How does an antibody grip a surface where positive and negative charges lie side by side? The target, a PaaI family thioesterase from Pseudomonadota, presents strands and loops that mix arginines and acidic residues with valine, leucine and proline. Covering them displaces water, so a binder must offer partners to the polar groups while fitting the nonpolar ones.

Target sequence: MGAVHVRPEDGVVRVRMVPEVRHSNLREHMHGGALLGFMDMALFAAVRGFGVLTAGPASTIDLSAQFISGAELSEPLEARVELLRETGRMLFLRGLIVQSHGNVASFSGTVRKPPAR

Starting antibody Fv: VH: DVQLQESGPSLVKPSQTLSLTCSVTGDSITSNFWSWIRKFPGNRLEYMGYVFNSRSKYYNPSLKSRISITRDTSKNQYYLDLNSVTTEDTATYYCANDDLSYWGQGTLVTVSA VL: DIVLTQSPATLSVTPGNSVSLSCRASQSVGMFLHWYQQKSHESPRLLIKYASKLESGIPSRFRGRGRGTRFRLSINSVETEDFGMYFCQQDQESPNTFGGGTKLEIK

Structure prediction before any mutation:
């Protein structure tokens, strides 16, 4: 996975990654598998950026994705992740991955919080 | 393609609220983050903030609680409110999309007694 | 806040010659540095994203390079339409910030 930068803002966390050539497919776009890997990491980066996840192991319970357009290798990907709901044990999130050409993918996910302390 | 147009008063008195409208055509405002930027005399640019929805917005800390950016999806418009203005808020105000690739033409707002 | 320092403040050039404009960041912005042109009485126009990616419709005489804290915008064979202000902008960290600008003017 390429270098990742997390930019938390009010109501959204922006998670950015610079694609590397090892992520490409035969059409010189990012592999769907690599994009899914980025989505999973973006969920965890976002929950830390929102300040709702303390130390300890957390787990992805669910991740659903819609691939909208090809991800270009020539520019960063940005996942714009929103926290939809927090319960005592679960965090519900959605994200949109964008590049300058438009929407690359949408996703939603559920993260289980680690046990308190 | 996407076009943005600022509108509002060109003169505001100190201590009042500066209110501007950005009208967006060629795209739905629900599909992007929408920004305000201002340019002071002397060519200094300041990014003011953006709105996406009621839960996802950003305000430059330099403007603290004075700024509010809101939207009306039925009119495809978004708004800037800047409270308690002083002469130091005199600037040309621009609306723009999130990555600042599309800008409105700008509107000069003068704050004076 | 990340401070972007542009130099020189003013650059005088005869059309047909080439120039290079500098932008230095107070801390690394990676590749998240963008260049804008603003002519008198016009809005800023995006020229280059991500340090080096030329925007659609921008002439190939414009070229950006750099990474981290040091960036340059080059204009080969300056044309009369190129005179105006040039700004760098970073979106690596909040708030987004702009440089103070370089004025490109006719010699």
């Amino acid at each position: 996975m390429g270098a990742v930068h997390v930019r938390p803002e009010d109501g959204v966390v922006r998670v950015r990654m610079v694609p590397e050539v090892r992520h490409s497919n035969l059409r010189e776009h990012m592999h769907g598998g690599a994009l899914l890997g980025f989505m999973d990491m973006a969920l965890f980066a976002a929950v830390r950026g929102f300040g709702v996840l303390t130390a300890g192991p957390a787990s992805t319970i669910d991740l659903s994705a819609q691939f909208i357009s090809g991800a270009e290798l020539s520019e960063p990907l940005e996942a714009r992740v929103e926290l939809l709901r927090e319960t005592g044990r679960m965090l519900f999130l959605r994200g949109l991955i964008v590049q300058s050409h438009g929407n690359v993918a949408s996703f939603s996910g559920t993260v289980r919080k680690p046990p308190a302390r | 393609d996407v076009q943005l147009q600022e509108s509002g008063p060109s003169l505001v008195k100190p201590s009042q609220t500066l209110s501007l409208t950005c009208s967006v055509t060629g795209d739905s405002i629900t599909s992007n983050f929408w920004s305000w930027i201002r340019k002071f005399p002397g060519n200094r640019l300041e990014y003011m903030g953006y709105v996406f929805n009621s839960r996802s917005k950003y305000y430059n800390p330099s403007l603290k609680s004075r700024i509010s950016i809101t939207r009306d999806t039925s009119k495809n418009q978004y708004y800037l409110d800047l409270n308690s203005v002083t002469t130091e808020d005199t600037a040309t105000y621009y609306c723009a999309n999130d990555d600042l690739s599309y800008w409105g033409q700008g509107t000069l707002v003068t704050v004076s007694a | 806040d990340i401070v972007l320092t542009q130099s020189p403040a003013t650059l005088s050039v005869t059309p047909g010659n080439s120039v290079s404009l500098s932008c230095r960041a107070s801390q690394s912005v990676g590749m998240f540095l963008h260049w804008y042109q603003q002519k008198s009485h016009e809005s800023p126009r995006l020229l280059i994203k991500y340090a080096s990616k030329l925007e659609s419709g921008i002439p190939s005489r414009f070229r950006g390079r750099g990474r981290g804290t040091r960036f340059r915008l080059s204009i080969n064979s300056v044309e009369t339409e190129d005179f105006g202000m040039y700004f760098c902008q970073q979106d690596q960290e909040s708030p987004n910030t702009f440089g103070g600008g370089t004025k490109l003017e006719i010699k």

Numbering runs sequentially along each chain. Binder residues are marked heavy or light, and each round is compared with the reference, the best design so far. All structures and shifts in binding here come from a computer model, and none has been measured.

Problem: Round 1 puts phenylalanine in place of light Gln92, in CDR-L3. The glutamine lies against target His5 and hydrogen-bonds to it, while its backbone bonds to His5 and Arg16. What does a ring do here?

Solution: Predicted affinity is higher, and this becomes the reference. The side-chain hydrogen bond goes, but the backbone bonds remain and the ring rests on His5. A flat aromatic face probably suits the histidine better than a flexible amide.

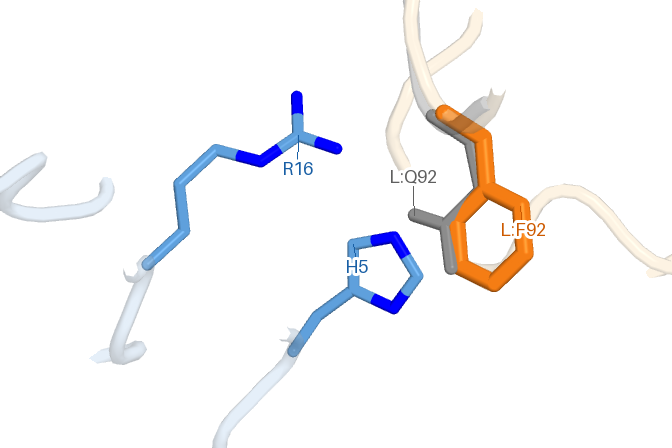
Phenylalanine (orange) in place of light Gln92 (gray), with target His5 and Arg16 (blue). Dashes in these pictures mark polar contacts in a single prediction; a bond that most other predictions lack is treated as absent in the text.

Problem: Round 2 tries leucine in place of heavy Arg55, glutamate in place of heavy Asp98 and threonine in place of light Lys49. The old residues respectively bond to the target's Leu83 backbone, form a salt bridge with Arg80 and hydrogen-bond to Ser100. How does the trio fare?

Solution: It is far less likely to bind, by the model, which finds no reliable placement for it. Polar links are altered in CDR-H2, CDR-H3 and the light framework at once, so no single change can be blamed.

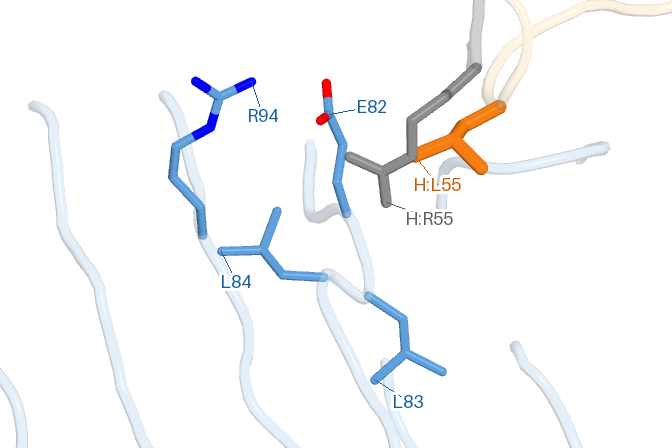
Leucine in place of heavy Arg55, near target Glu82, Leu83, Leu84 and Arg94.

Problem: Round 3 sets asparagine in place of heavy Ser31, a CDR-H1 residue with no steady target contact. Does it matter?

Solution: The predicted effect is negative. Asparagine finds no lasting partner either, and heavy Arg55 loses its bond to the target's Leu83 backbone. The local contacts do not explain the result.

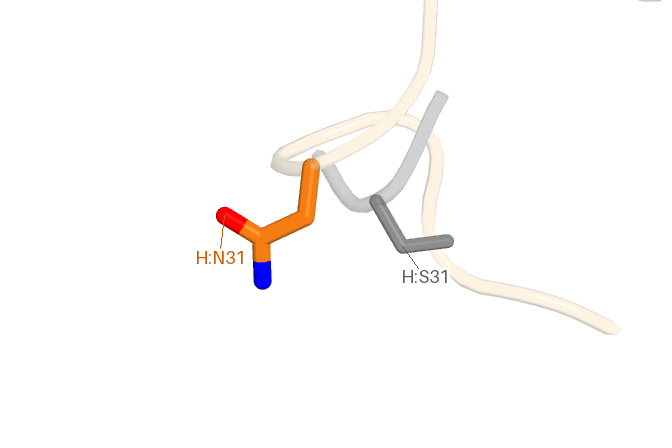
Asparagine in place of heavy Ser31, with no target residue close enough to draw.

Problem: Round 4 tests asparagine in place of light Ser94, in CDR-L3, which hydrogen-bonds to target Arg7 and Glu9. What follows from exchanging a hydroxyl for an amide?

Solution: The change is expected to hurt badly, and the binding arrangement becomes uncertain. Both groups can donate and accept hydrogen bonds, but the larger amide may not fit beside these charged side chains.

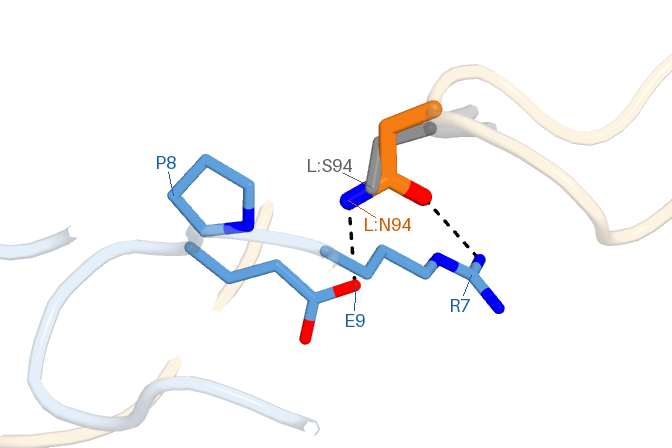
Asparagine in place of light Ser94, beside target Arg7, Pro8 and Glu9.

Problem: Round 5 brings tyrosine in place of light Phe32 and asparagine in place of light Asp91. The CDR-L1 phenylalanine leans on target Arg16 and Pro76. The CDR-L3 aspartate forms a salt bridge with Arg16, and its backbone bonds to Arg7 and Arg16. What is the outcome?

Solution: Predicted affinity is much lower, with no trustworthy structure for the complex. Removing the charge opposite Arg16 is a plausible cause, though the added hydroxyl could also contribute.

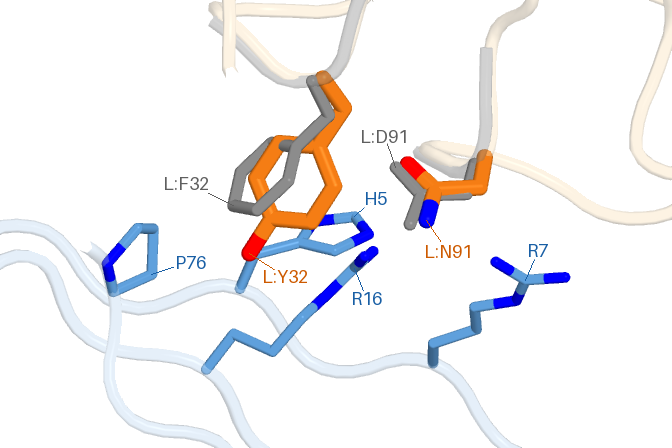
Tyrosine in place of light Phe32 and asparagine in place of light Asp91, laid onto the earlier pose with target His5, Arg7, Arg16 and Pro76.

Problem: Round 6 combines glutamine in place of heavy Ser31, which lacks a steady contact, with phenylalanine in place of heavy Lys57, in CDR-H2, which bonds backbone to backbone with target Asp10. How does the complex respond?

Solution: The pair is predicted to destabilize it severely, and the model cannot dock the variant with confidence. Losing a positive charge near an acidic loop edge might matter, but a backbone bond needs no particular side chain, and the cause stays unresolved.

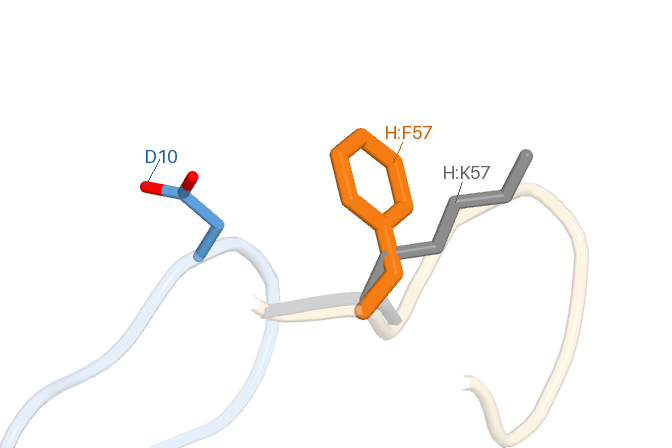
Phenylalanine in place of heavy Lys57, laid onto the earlier pose beside target Asp10.

Problem: Round 7 places tyrosine in place of heavy Asp99, a CDR-H3 residue that only grazes target Ser100. What does the exchange do?

Solution: It is predicted to stabilize the complex and is carried forward. Tyrosine spreads over target Val98, Gln99 and Ser100. Elsewhere, heavy Phe52 gains contact with Val12 and Arg80, and heavy Ser56 with Val12. The ring probably covers surface that the short aspartate cannot reach.

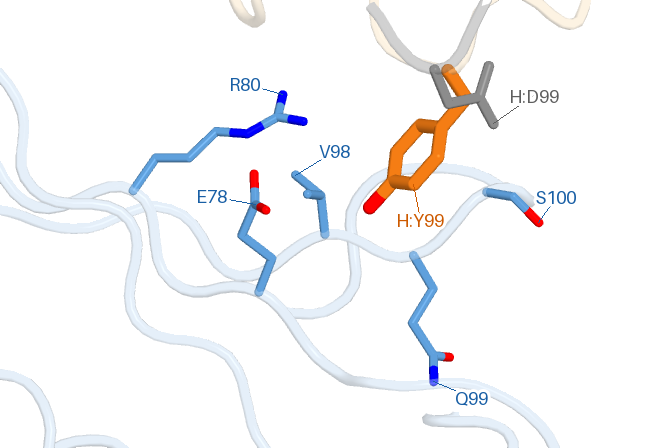
Tyrosine in place of heavy Asp99, with target Glu78, Arg80, Val98, Gln99 and Ser100.

Problem: Round 8 has asparagine in place of light Tyr50, in CDR-L2, which lies across target Glu75 and Pro76. How does a small polar residue compare?

Solution: The predicted effect is strongly negative. Asparagine keeps Pro76 but loses Glu75. Although new backbone bonds form elsewhere, heavy Phe33 parts from target Arg14, and heavy Phe52 from Val12 and Arg80. A broad ring seems to be needed against this loop.

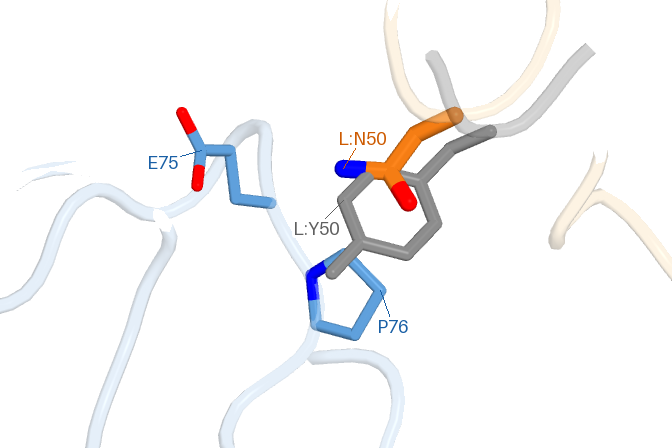
Asparagine in place of light Tyr50, facing target Glu75 and Pro76.

Problem: Round 9 tries histidine in place of heavy Tyr50, in CDR-H2, which rests against target Glu9 and hydrogen-bonds to it. What happens with a different polar ring?

Solution: By the model, the variant is far less likely to bind, and its position on the target is unsettled. Histidine can donate a hydrogen bond, but is probably too short to deliver it where tyrosine does.

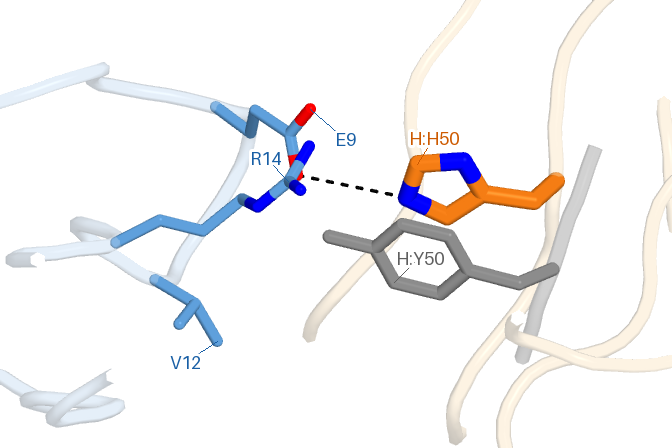
Histidine in place of heavy Tyr50, near target Glu9, Val12 and Arg14.

Problem: Round 10 puts leucine in place of heavy Tyr50, the same partner of target Glu9. How does a nonpolar side chain do?

Solution: Predicted affinity falls sharply. Leucine merely brushes target Glu9 and Arg14, the hydrogen bond is gone, and heavy Phe33 and Phe52 lose contacts. Together with histidine, this suggests that the position needs tyrosine's reach and hydroxyl.

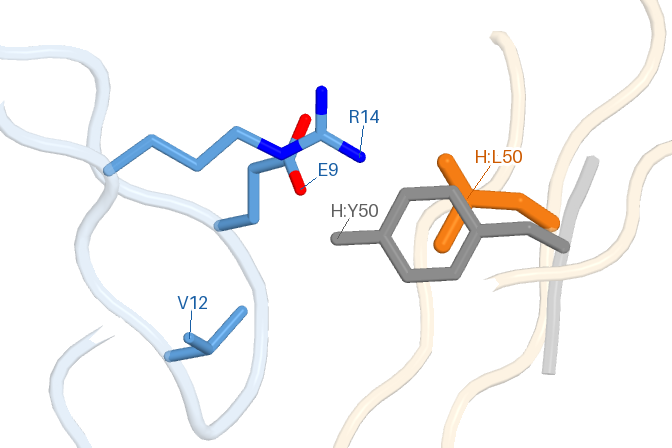
Leucine in place of heavy Tyr50, near target Glu9, Val12 and Arg14.

Problem: Round 11 uses glycine in place of light Lys49. This framework lysine now forms a salt bridge with target Glu75, and touches and hydrogen-bonds to Ser100. What comes of removing its side chain?

Solution: The removal is expected to hurt. Glycine makes no steady contact, and heavy Phe52 and Asp98 also lose close contact with target Arg80. The long, positive side chain probably helps tie the target's Glu75 and Ser100 loops to the antibody.

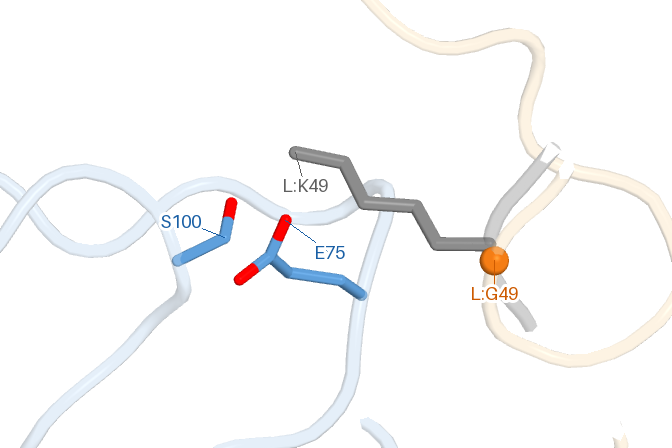
Glycine in place of light Lys49, opposite target Glu75 and Ser100.

Problem: Round 12 introduces arginine in place of heavy Ser56, tryptophan in place of heavy Tyr58 and asparagine in place of light Phe92. The CDR-H2 serine touches target Gly11 and Val12 and bonds to Glu82 and the Gly11 backbone. The nearby tyrosine lies against Glu9. The phenylalanine covers His5 and bonds through its backbone to Arg16. What is the net effect?

Solution: The set is predicted to destabilize the complex greatly. The binder shifts, leaving the arginine skimming Gly11, the tryptophan without a steady partner and the asparagine with only a backbone bond to His5. Heavy Arg55 and Lys57 lose their bonds to the target backbone. Crowding in CDR-H2 and loss of the ring on His5 are both plausible causes.

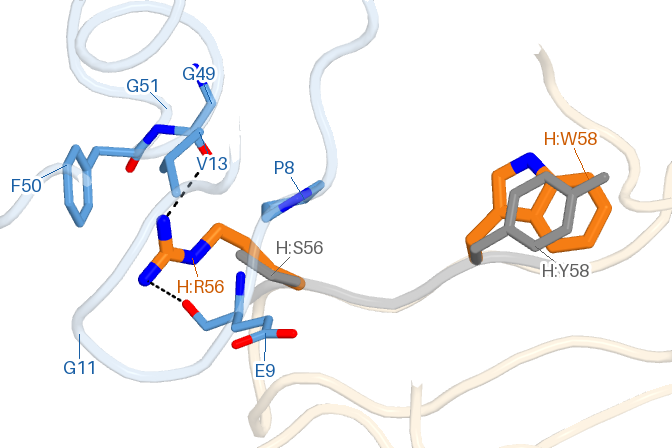
Arginine in place of heavy Ser56 and tryptophan in place of heavy Tyr58, with the old binder laid onto the new pose near target Pro8, Glu9, Gly11 and Val13.

Problem: Round 13 sets leucine in place of heavy Tyr99, which covers target Val98, Gln99 and Ser100. How does a branched side chain compare with the ring?

Solution: Predicted affinity is lower. Leucine reaches only Ser100, and heavy Phe52, Ser56 and Asp98 lose contacts too. Since aspartate also trails tyrosine, breadth of coverage probably counts for more than nonpolar character alone.

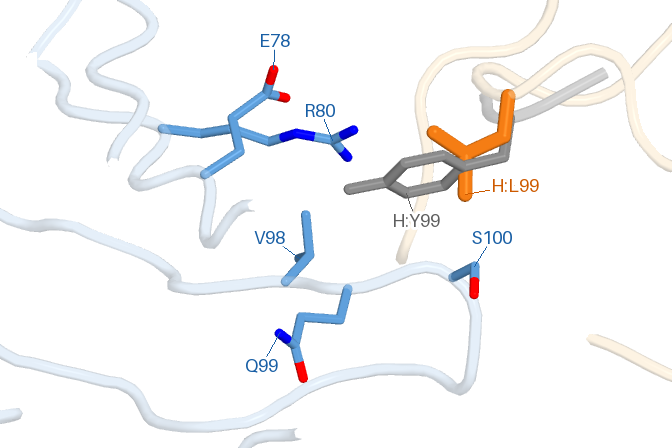
Leucine in place of heavy Tyr99, with target Glu78, Arg80, Val98, Gln99 and Ser100.

Problem: Round 14 joins threonine in place of heavy Ser31, tryptophan in place of light Phe32 and phenylalanine in place of light Tyr50. The serine now grazes target Leu96 and Asn103, the phenylalanine meets Arg16 and Pro76, and the tyrosine meets Glu75 and Pro76. How do they fare together?

Solution: The predicted effect is positive, and all three enter the reference. Tryptophan adds contact with target Val18, phenylalanine keeps Glu75 and Pro76 without a hydroxyl, and threonine just skims Asn103. Light Lys53 gains a salt bridge with target Glu72, while heavy Arg55 and light Ser94 lose their bonds to Leu83 and Arg7, respectively. Wider aromatic coverage may explain the gain, but no change is isolated.

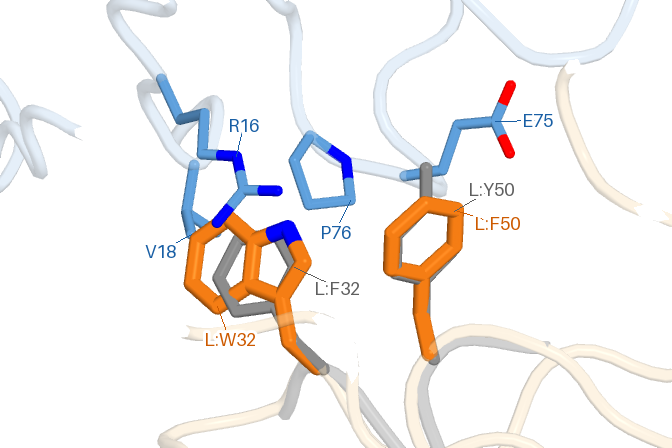
Tryptophan in place of light Phe32 and phenylalanine in place of light Tyr50, with target Arg16, Val18, Glu75 and Pro76.

Problem: Round 15 pairs proline in place of heavy Arg55, now without a steady contact, with asparagine in place of heavy Tyr58, which rests on target Glu9. What does this do for CDR-H2?

Solution: The variant is more likely to bind, by the model, and becomes the reference. Asparagine nestles against target Asp10 and bonds to its backbone, proline brushes the same residue, and the heavy Lys57 backbone gains a bond to it. Heavy Ser56 lets go of Gly11, and heavy Phe52 of Arg80. The loop seems to settle around Asp10, perhaps stiffened by proline, though the credit cannot be divided.

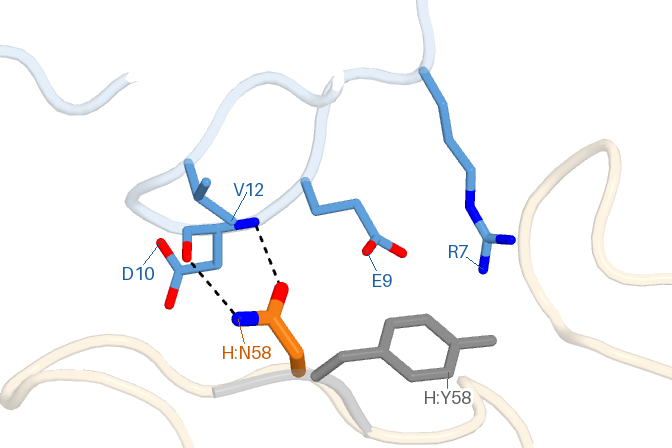
Asparagine in place of heavy Tyr58, with target Arg7, Glu9, Asp10 and Val12.

Problem: Round 16 tests tryptophan in place of heavy Phe33, in CDR-H1, which lies against target Arg14 and Arg80. What does a larger ring bring?

Solution: It is expected to hurt. Tryptophan adds target Val12, and some contacts return elsewhere, but heavy Phe52 loses Val12, heavy Asn53 its bond to Glu82, and heavy Lys57 a bond to Asp10. The extra bulk probably displaces its CDR-H2 neighbours.

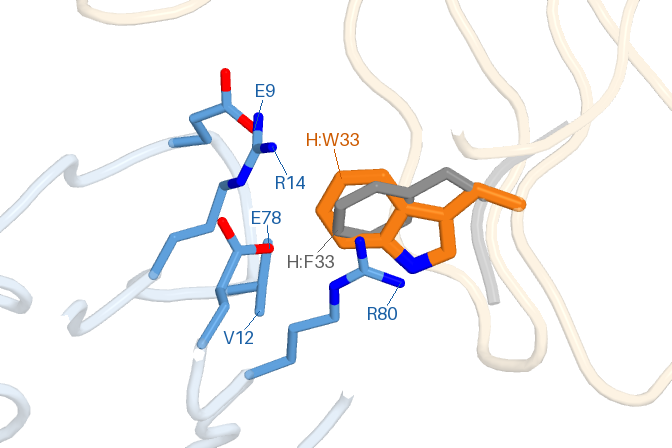
Tryptophan in place of heavy Phe33, with target Glu9, Val12, Arg14, Glu78 and Arg80.

The best design overall comes from round 15. It carries heavy Thr31, Pro55, Asn58 and Tyr99 with light Trp32, Phe50 and Phe92. Its predicted affinity is far higher than that of the start, and its interface is modelled with confidence.

Final design: VH: DVQLQESGPSLVKPSQTLSLTCSVTGDSITTNFWSWIRKFPGNRLEYMGYVFNSPSKNYNPSLKSRISITRDTSKNQYYLDLNSVTTEDTATYYCANDYLSYWGQGTLVTVSA VL: DIVLTQSPATLSVTPGNSVSLSCRASQSVGMWLHWYQQKSHESPRLLIKFASKLESGIPSRFRGRGRGTRFRLSINSVETEDFGMYFCQQDFESPNTFGGGTKLEIK

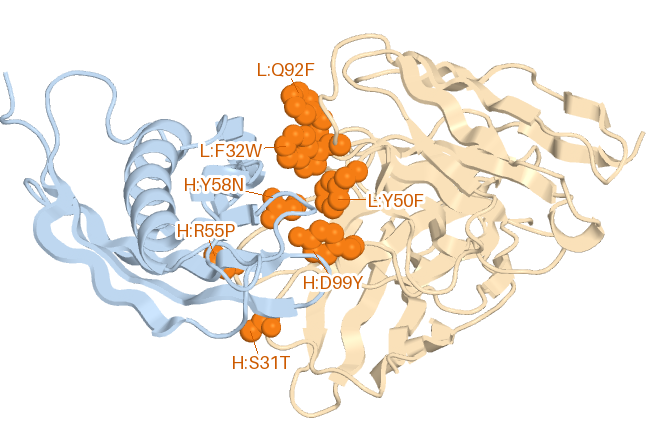
The whole final complex, with the target pale blue, the binder pale orange and the side chains that differ from the start as orange spheres.

For this target, the predictions favor aromatic rings over exposed patches. Heavy Tyr99 covers target Val98 to Ser100, light Phe92 meets His5, and light Trp32 and Phe50 flank Pro76. Heavy Phe33 lies on target Arg14 and Arg80, with heavy Phe52 on Val12 and Glu82.

Among these rings, they favor polar partners of the right length: heavy Tyr50 for target Glu9, heavy Asp98 for Arg80, heavy Asn53 for Glu82, and light Lys49 and Lys53 for Glu75. Heavy Lys57 and Asn58 hold target Asp10, while the backbones of light Asp91 and Phe92 meet Arg16. Several of these positions are never varied alone, so their support is mainly structural.

The predictions argue against smaller side chains at heavy 50, heavy 99, light 49 and light 50, and against tryptophan at heavy 33 or asparagine at heavy 31 or light 94. Added bulk appears useful where it reaches uncovered target surface, and costly where it displaces a neighbour already in contact.